# Changing a minibinder against RNA 2',3'-cyclic phosphodiesterase

The target is RNA 2',3'-cyclic phosphodiesterase from Sporosarcina.

Target sequence: MAQHYFIGITAADSASELAEKFRVKYLLKEKYKVLPHKDDLHITMRYIGEMNEKSAEMLISSLHKIASDHPCFSTSLTGLEFFGSSTGPRVVYLSVKKVNAMCNLQRQIARRTEKILDLEKDTRFVPHVTIAKKRKTADKMQLVKEEIIPIPIHINGFTLFKINPNVIPSYESIEYFPLKKS

Starting binder: MSSEASFTFEEAKELARRVYGRNSPAVNGFKSIEDIVEFADEYDDAFEDFLPQLDERELEIYEELMDLRE

Co-folded model of the target and the binder:
Amino acid sequence: MAQHYFIGITAADSASELAEKFRVKYLLKEKYKVLPHKDDLHITMRYIGEMNEKSAEMLISSLHKIASDHPCFSTSLTGLEFFGSSTGPRVVYLSVKKVNAMCNLQRQIARRTEKILDLEKDTRFVPHVTIAKKRKTADKMQLVKEEIIPIPIHINGFTLFKINPNVIPSYESIEYFPLKKS
Amino acid sequence: MSSEASFTFEEAKELARRVYGRNSPAVNGFKSIEDIVEFADEYDDAFEDFLPQLDERELEIYEELMDLRE
């Protein structure tokens, strides 16, 4: 079984109440096979996939350097959106405001990760917190994109996660990278 | 001429290489669309995070792969 990793920001405390509100409003439990566990709610900064121990050591060192120089910042949850077919989306998510500090951090993480692991460069970043995925049916849905009064999210660090498929919660924290306090 | 198949195995494998890494031993070992479907279902987090970067053709392939899951 391959060991997969990603770099992300936990959103359990900031997003779980809003996630449950939308899951109830749109009956997402009835429509989707997977509603991520509270402790698995997150914003992905860069997906990694497989990596060997030497590459992991190099990456962790570089991520600590990035984090030590990047200030903490705030962003917000801004609404409900989805990816995929407009009549039956496969991923339903909470939208995250794409503030300059978040883009800067994401760019540094992604650039360094891609260089160390020889990954293809990603050119689009859409920060989000998935709340439902793996559609149960192809039947058309009455899902509507919504804007909300923004809910603040304070970003104090990011995490290297290991993915444990078929275990709930699925994401294991390998290393935490605290941002620079100012 | 035209086929009713939306995509070929090689198209789907190329998408998997983009999402999971061109050096992935698992992806390079795929021999069928079923291999891709099973792997993508187990490690769906990669496609989820990569979805915003997929062009229209790649998204079509992804949607059909996920439909084949069951």
């Amino acid at each position: 079984m391959a060991q997969h990793y990603f770099i992300g920001i936990t959103a359990a405390d900031s997003a779980s109440e809003l996630a449950e509100k939308f899951r109830v409003k749109y009956l997402l439990k009835e429509k989707y096979k997977v509603l991520p566990h509270k402790d698995d709610l997150h914003i992905t900064m860069r997906y990694i996939g497989e990596m060997n121990e030497k590459s992991a050591e190099m990456l962790i060192s570089s991520l600590h350097k990035i984090a030590s120089d990047h200030p903490c910042f705030s962003t917000s949850l801004t609404g409900l959106e989805f990816f995929g077919s407009s009549t039956g989306p496969r991923v339903v998510y909470l939208s995250v405001k794409k503030v300059n500090a978040m883009c800067n951090l994401q760019r540094q993480i992604a650039r360094r990760t891609e260089k160390i692991l020889d990954l293809e460069k990603d050119t689009r970043f859409v920060p989000h917190v998935t709340i439902a995925k793996k559609r149960k049916t192809a039947d058309k849905m009455q899902l509507v994109k919504e804007e909300i009064i923004p809910i603040p999210i304070h970003i104090n660090g990011f995490t290297l996660f290991k993915i444990n498929p078929n275990v709930i919660p699925s994401y294991e924290s390998i290393e935490y990278f605290p941002l620079k306090k100012s | 001429m035209s086929s009713e198949a939306s995509f070929t195995f090689e198209e789907a494998k190329e998408l998997a290489r983009r999402v999971y890494g061109r050096n992935s031993p698992a992806v390079n070992g795929f021999k069928s669309i079923e291999d891709i479907v099973e792997f993508a279902d187990e490690y769906d987090d990669a496609f989820e995070d990569f979805l915003p970067q997929l062009d229209e053709r790649e998204l079509e392939i992804y949607e059909e792969l996920m439909d084949l899951r069951e």

Every structure here, and every gain, loss or tie in binding, is computed rather than measured.

## Round 1

Q: Binder E48 hydrogen-bonds to target T130 and touches V91, while binder E63 salt-bridges target R90. Do E to F at position 48 and E to L at 63 improve predicted binding, or are they a liability?

A: They're a liability, and no reliable binding arrangement emerges. Losing both polar contacts or crowding in a ring could be responsible.

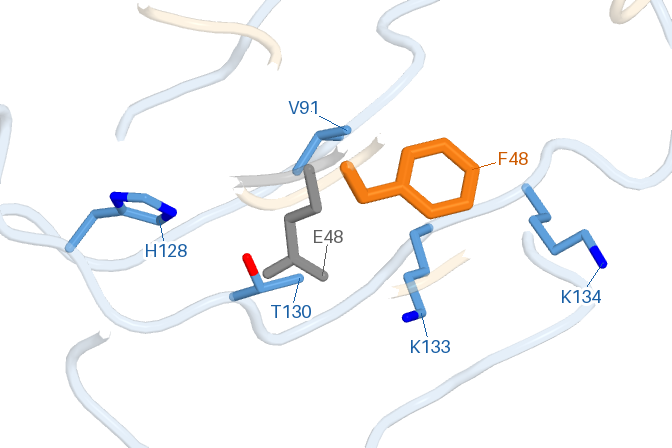
E to F at position 48 near target V91, T130 and K133, with the old side chain gray, the new one orange and target residues blue. In every panel, a dashed line is a polar contact in that particular model; the discussion ignores those that don't recur across predictions.

## Round 2

Q: Binder Y20 touches target H4, and binder A46 touches target Y47. If the baseline acquires Y to N at position 20 and A to Y at 46, which direction would predicted binding move?

A: Downward, most likely, with the binder's placement uncertain. Position 46 may lack room for a ring, though losing the one at 20 could also matter.

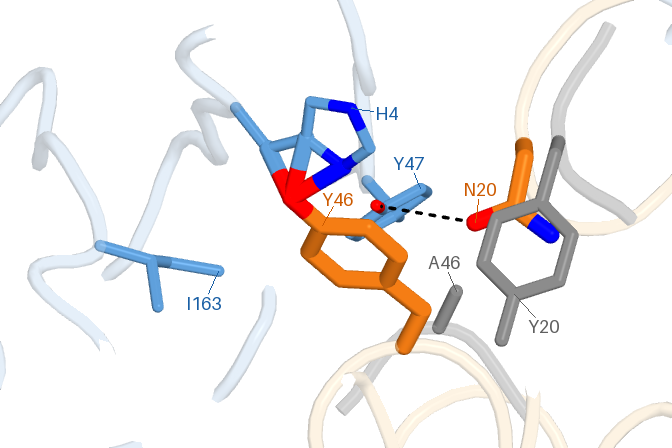
Y to N at position 20 and A to Y at 46, with target H4, Y47 and I163.

## Round 3

Q: Binder loop residue R22 salt-bridges target E120. Which direction does predicted binding move with R to N at position 22?

A: Nowhere; the baseline stands. Asparagine hydrogen-bonds to target E120, apparently an adequate substitute for the charge pair.

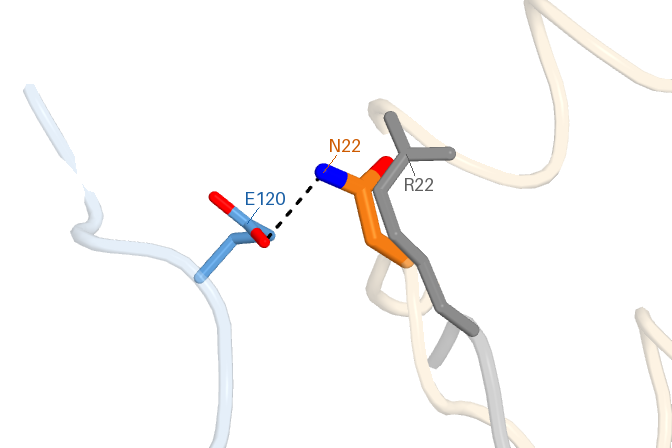
R to N at position 22 beside target E120.

## Round 4

Q: Binder R18, F39, A46 and M66 touch target E120, H4, Y47 and R90, respectively. Do R to M at position 18, F to H at 39, A to Y at 46 and M to E at 66 help or hurt predicted binding?

A: They hurt, leaving no dependable model of the complex. Tyrosine at 46 recurs from round 2, making it a suspect, but it is never tested alone.

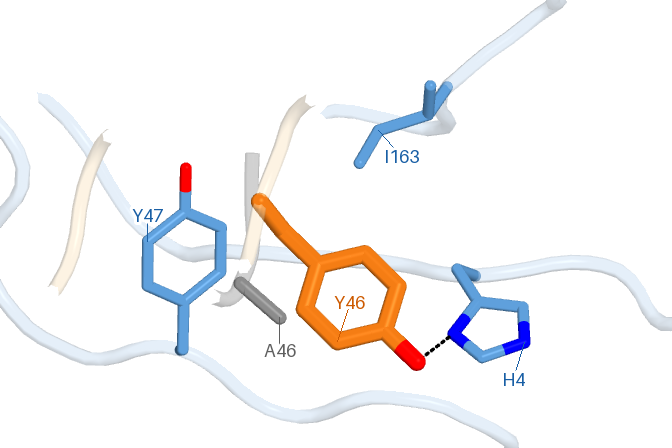
A to Y at position 46, with target H4, Y47 and I163.

## Round 5

Q: Binder D49, in the fourth helix, hydrogen-bonds to target T44. Suppose the baseline acquires D to F at position 49: where would predicted binding go?

A: Sharply upward, and this becomes the baseline. The ring lies against target T44, M45, R46, Y47 and D122. It probably fills space that aspartate leaves empty, while removing a negative charge near target D122.

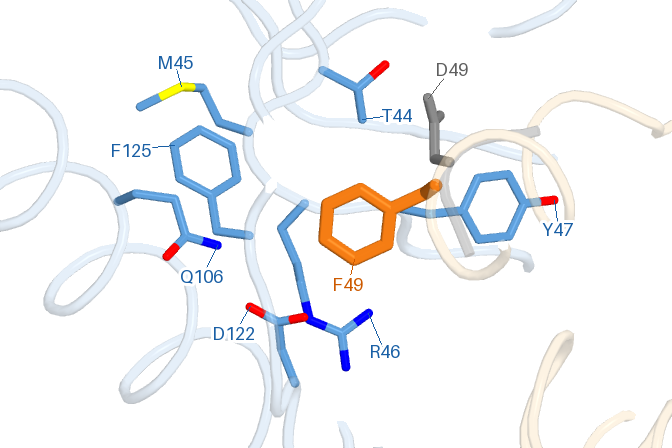
D to F at position 49 among target T44, M45, R46, Y47 and D122.

## Round 6

Q: Binder E42 touches target P165, and binder L51 touches target F83. Which way does predicted binding move with E to T at position 42 and L to F at 51?

A: Upward, so both changes are kept. Each preserves its contact, with threonine adding target M1 and phenylalanine adding target G84. Broader packing may explain the gain, but neither change can claim it alone.

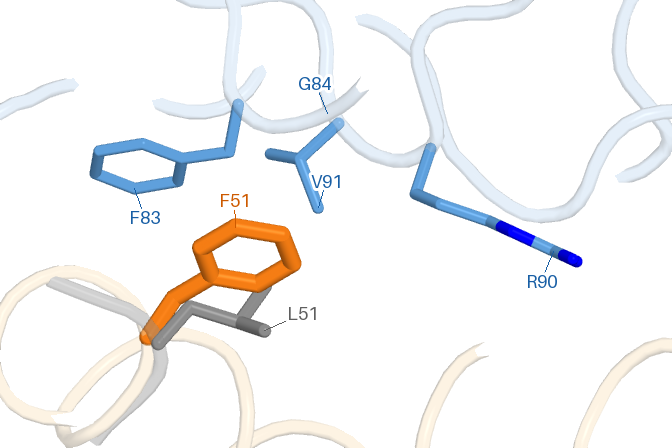
L to F at position 51 near target F83, G84, R90 and V91.

## Round 7

Q: Binder F51 rests against target F83 and G84. Does F to I at position 51 improve predicted binding, or is it a liability?

A: Neither; it's neutral, and phenylalanine stays. Isoleucine loses target G84 but still meets F83, suggesting that a nonpolar side chain suffices without a ring.

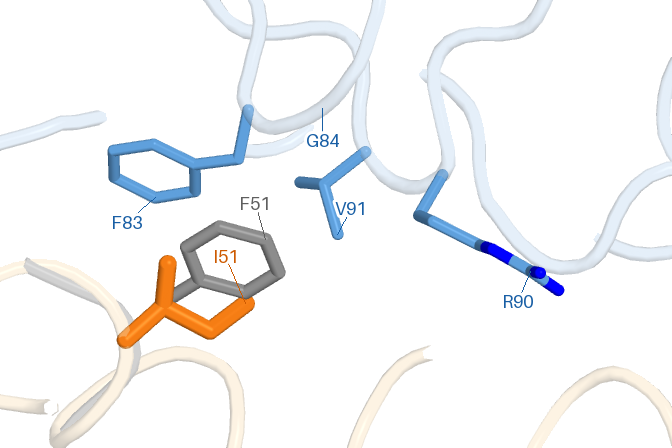
F to I at position 51 near target F83 and G84.

## Round 8

Q: Binder D41 and E48 salt-bridge target K134 and K133, respectively. Binder D67 pairs with target R90 and R135, and binder F49 lies along target T44 to Y47. If the baseline acquires D to N at position 41, E to A at 48, F to Y at 49 and D to A at 67, where would predicted binding go?

A: Probably nowhere, and none is kept. Those salt bridges vanish, but tyrosine preserves the ring's packing and hydrogen-bonds to target Q106, D122 and the M45 backbone. Gains and losses may cancel.

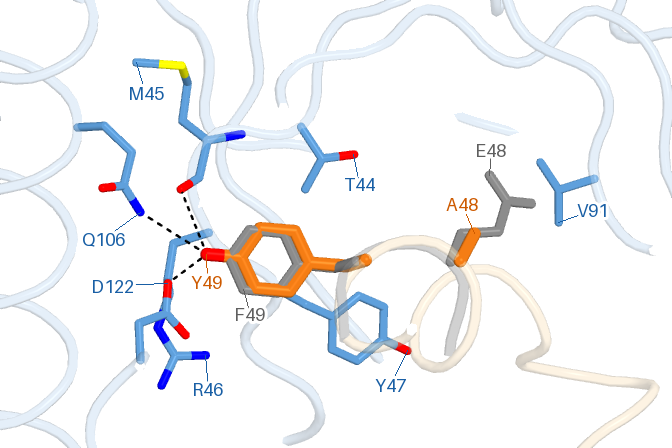
F to Y at position 49 and E to A at 48, with target T44 to Y47, V91, Q106 and D122.

## Round 9

Q: Binder E48 contacts target V91, T130 and K133, binder E63 and D67 salt-bridge target R90, and binder E70 grazes target R135. Which direction does predicted binding move with E to D at position 48, E to I at 63, D to V at 67 and E to Y at 70?

A: It stays flat, as does the baseline. Aspartate hydrogen-bonds to target H128 and T130, isoleucine touches R90, and valine finds no lasting partner. Tyrosine hydrogen-bonds to target R90 and lies along R135 to A138, perhaps offsetting the lost salt bridges.

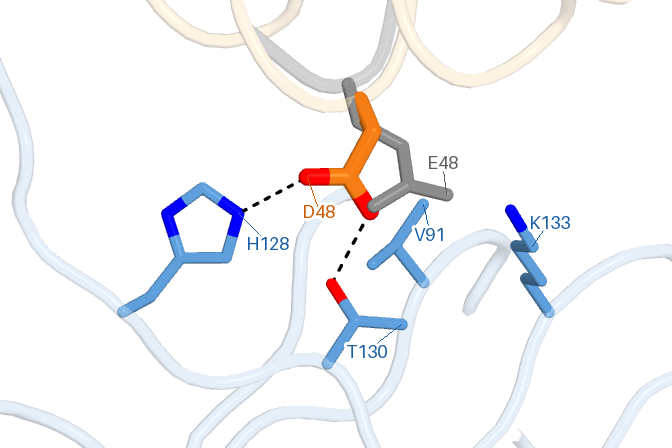
E to D at position 48 near target V91, H128, T130 and K133.

## Round 10

Q: Binder R18, in the first helix, leans on target E120. Is R to K at position 18 a predicted improvement or a liability?

A: Neither, so arginine stays. Lysine keeps the charge but scarcely reaches target E120, suggesting that this packing contributes little.

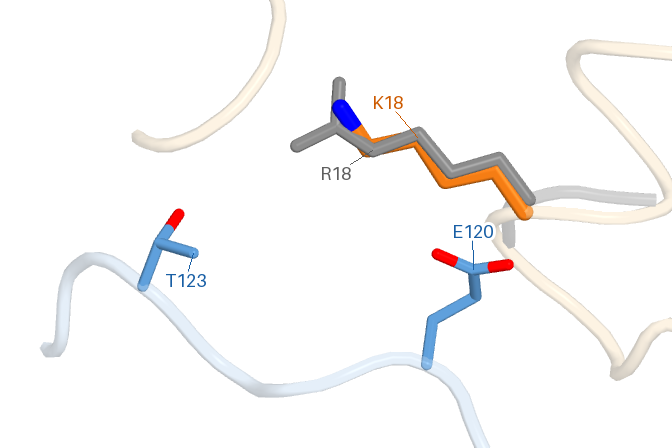
R to K at position 18 near target E120 and T123.

## Round 11

Q: Binder Y43 touches target M1, H4, I163 and P165 and hydrogen-bonds to the A2 backbone. Were the baseline to acquire Y to F at position 43, where would predicted binding move?

A: Probably nowhere; tyrosine stays. The ring still meets target M1, H4 and P165, so the hydroxyl's bond and the I163 contact seem dispensable.

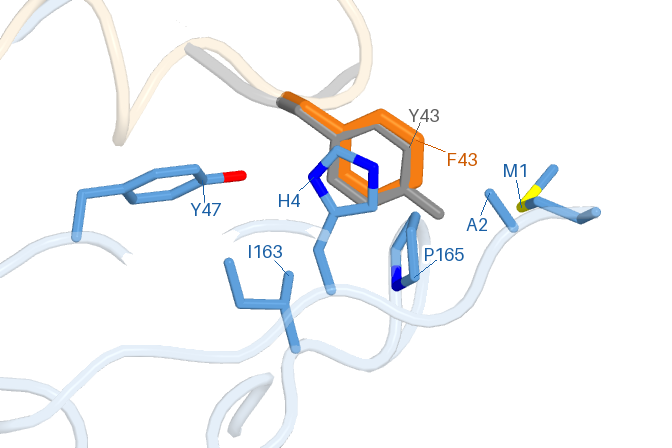
Y to F at position 43 near target M1, A2, H4, I163 and P165.

## Round 12

Q: Binder F49 contacts target T44 to Y47 and D122. Which direction does predicted binding move with F to L at position 49?

A: Steeply downward, so phenylalanine stays. Leucine reaches only target T44 and Y47. Being hydrophobic is apparently not enough here without a ring's broad, flat surface.

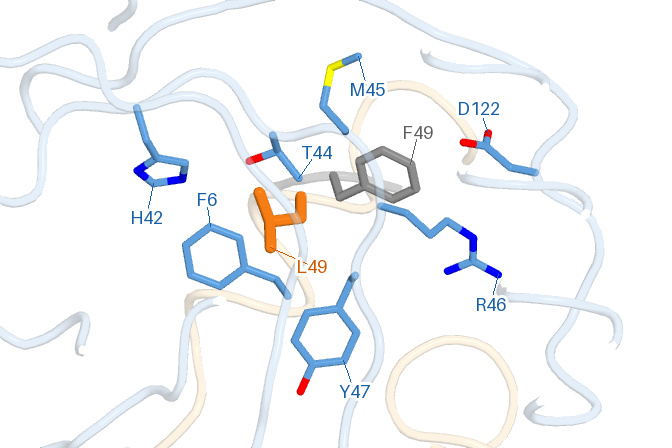
F to L at position 49 among target T44 to Y47 and D122.

## Round 13

Q: Binder R18 touches target E120, and binder Y43 touches target H4 and P165. Binder F49 lies along target T44 to Y47, and binder Q53 hydrogen-bonds to target D122, T123 and R124. Do R to V at position 18, Y to K at 43, F to Q at 49 and Q to H at 53 help or hurt predicted binding?

A: They hurt badly and are dropped. The binder shifts, valine loses contact, lysine keeps only target P165, and histidine only R124. Glutamine hydrogen-bonds to target D122 and the Y47 backbone but loses T44 and M45. Given round 12, the missing ring at 49 is a likely contributor.

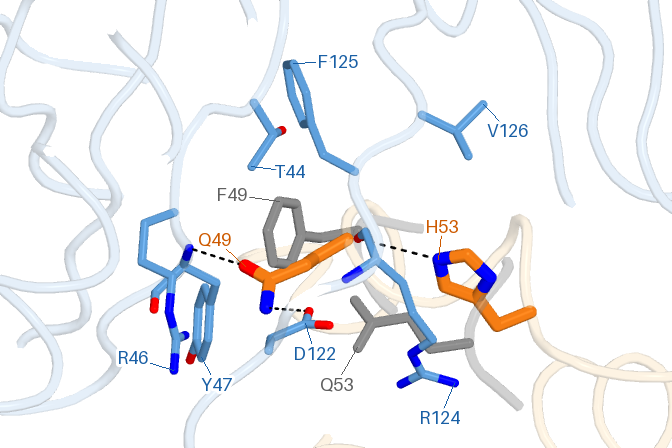
F to Q at position 49 and Q to H at 53, with target R46, Y47, D122 and R124.

## Round 14

Q: Binder S6 has no lasting target contact, while binder E48 meets target V91, T130 and K133. If the baseline acquires S to N at position 6 and E to D at 48, which way would predicted binding go?

A: Probably nowhere, and neither is kept. Position 6 remains unengaged. Aspartate loses target V91 and K133 but hydrogen-bonds to H128 and T130, seemingly an even trade.

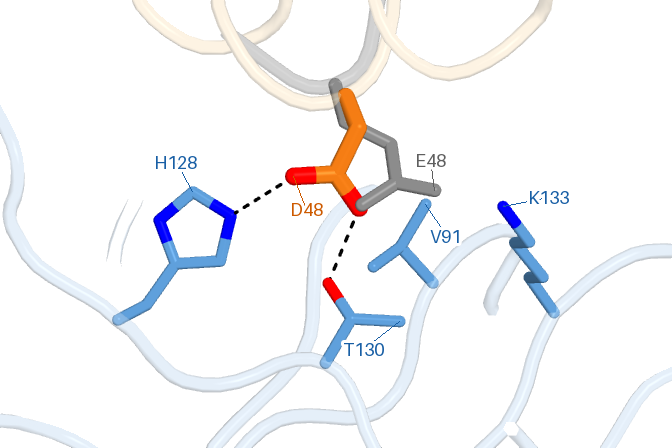
E to D at position 48 beside target H128, T130 and K133.

## Round 15

Q: Binder N23 hydrogen-bonds to target D118, and binder A46 touches target Y47. Binder M66 and E70 graze target R90 and R135, respectively. Which direction does predicted binding move with N to R at position 23, A to G at 46, M to D at 66 and E to R at 70?

A: Upward, and all four join the baseline. Binder R23 salt-bridges target D118, and binder D66 salt-bridges target R90. Glycine only brushes target Y47, while the binder's backbone at 70 hydrogen-bonds to target K33. The new charge pairs plausibly help, though neither is tested alone.

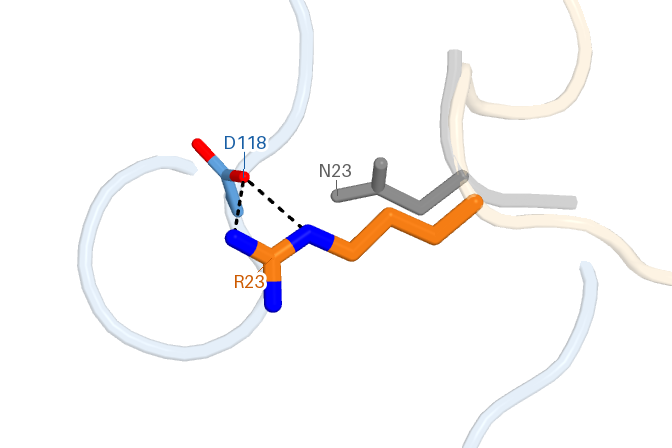
N to R at position 23 beside target D118.

## Round 16

Q: Binder D41 holds target K134 through a salt bridge and a backbone hydrogen bond. Does D to R at position 41 improve predicted binding, or is it a liability?

A: It's a liability, so aspartate stays. The backbone bond survives, but the salt bridge goes. Since uncharged asparagine is tolerated within round 8's combination, repulsion from the target's lysine may add to the cost.

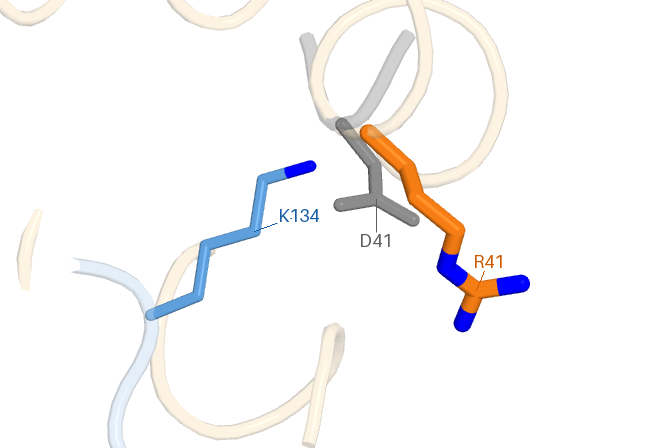
D to R at position 41 beside target K134.

## What the target wants

The best design carries the changes from rounds 5, 6 and 15, and is predicted to bind far better than the start.

Final binder: MSSEASFTFEEAKELARRVYGRRSPAVNGFKSIEDIVEFADTYDDGFEFFFPQLDERELEIYEELDDLRR

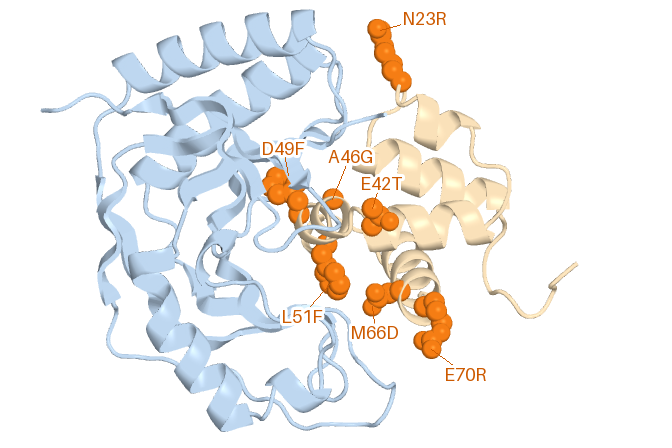
The final complex, with the target pale blue, the binder pale orange and side chains that differ from the start as orange spheres.

The binder's fourth helix carries the core of the interface. Above all, the predictions favor an aromatic ring at position 49, against target T44 to Y47 and D122. Phenylalanine or isoleucine at 51 suits target F83, and either ring tried at 43 suits target H4 and P165. Glutamine at 53 supplies hydrogen bonds to target D122 to R124, though its contribution is not isolated.

Around this core, the predictions favor complementary charges. Binder acids at 41, 44, 45 and 48 face target K133 and K134, and those at 63, 66 and 67 face target R90. Binder arginines at 22 and 23 meet target E120 and D118. Several of these pairs appear replaceable.

The predictions argue against leucine or aspartate at 49 and arginine at 41. Less certainly, because they appear only in combinations, they also disfavor glutamine at 49 and bulky rings at 46 or 48.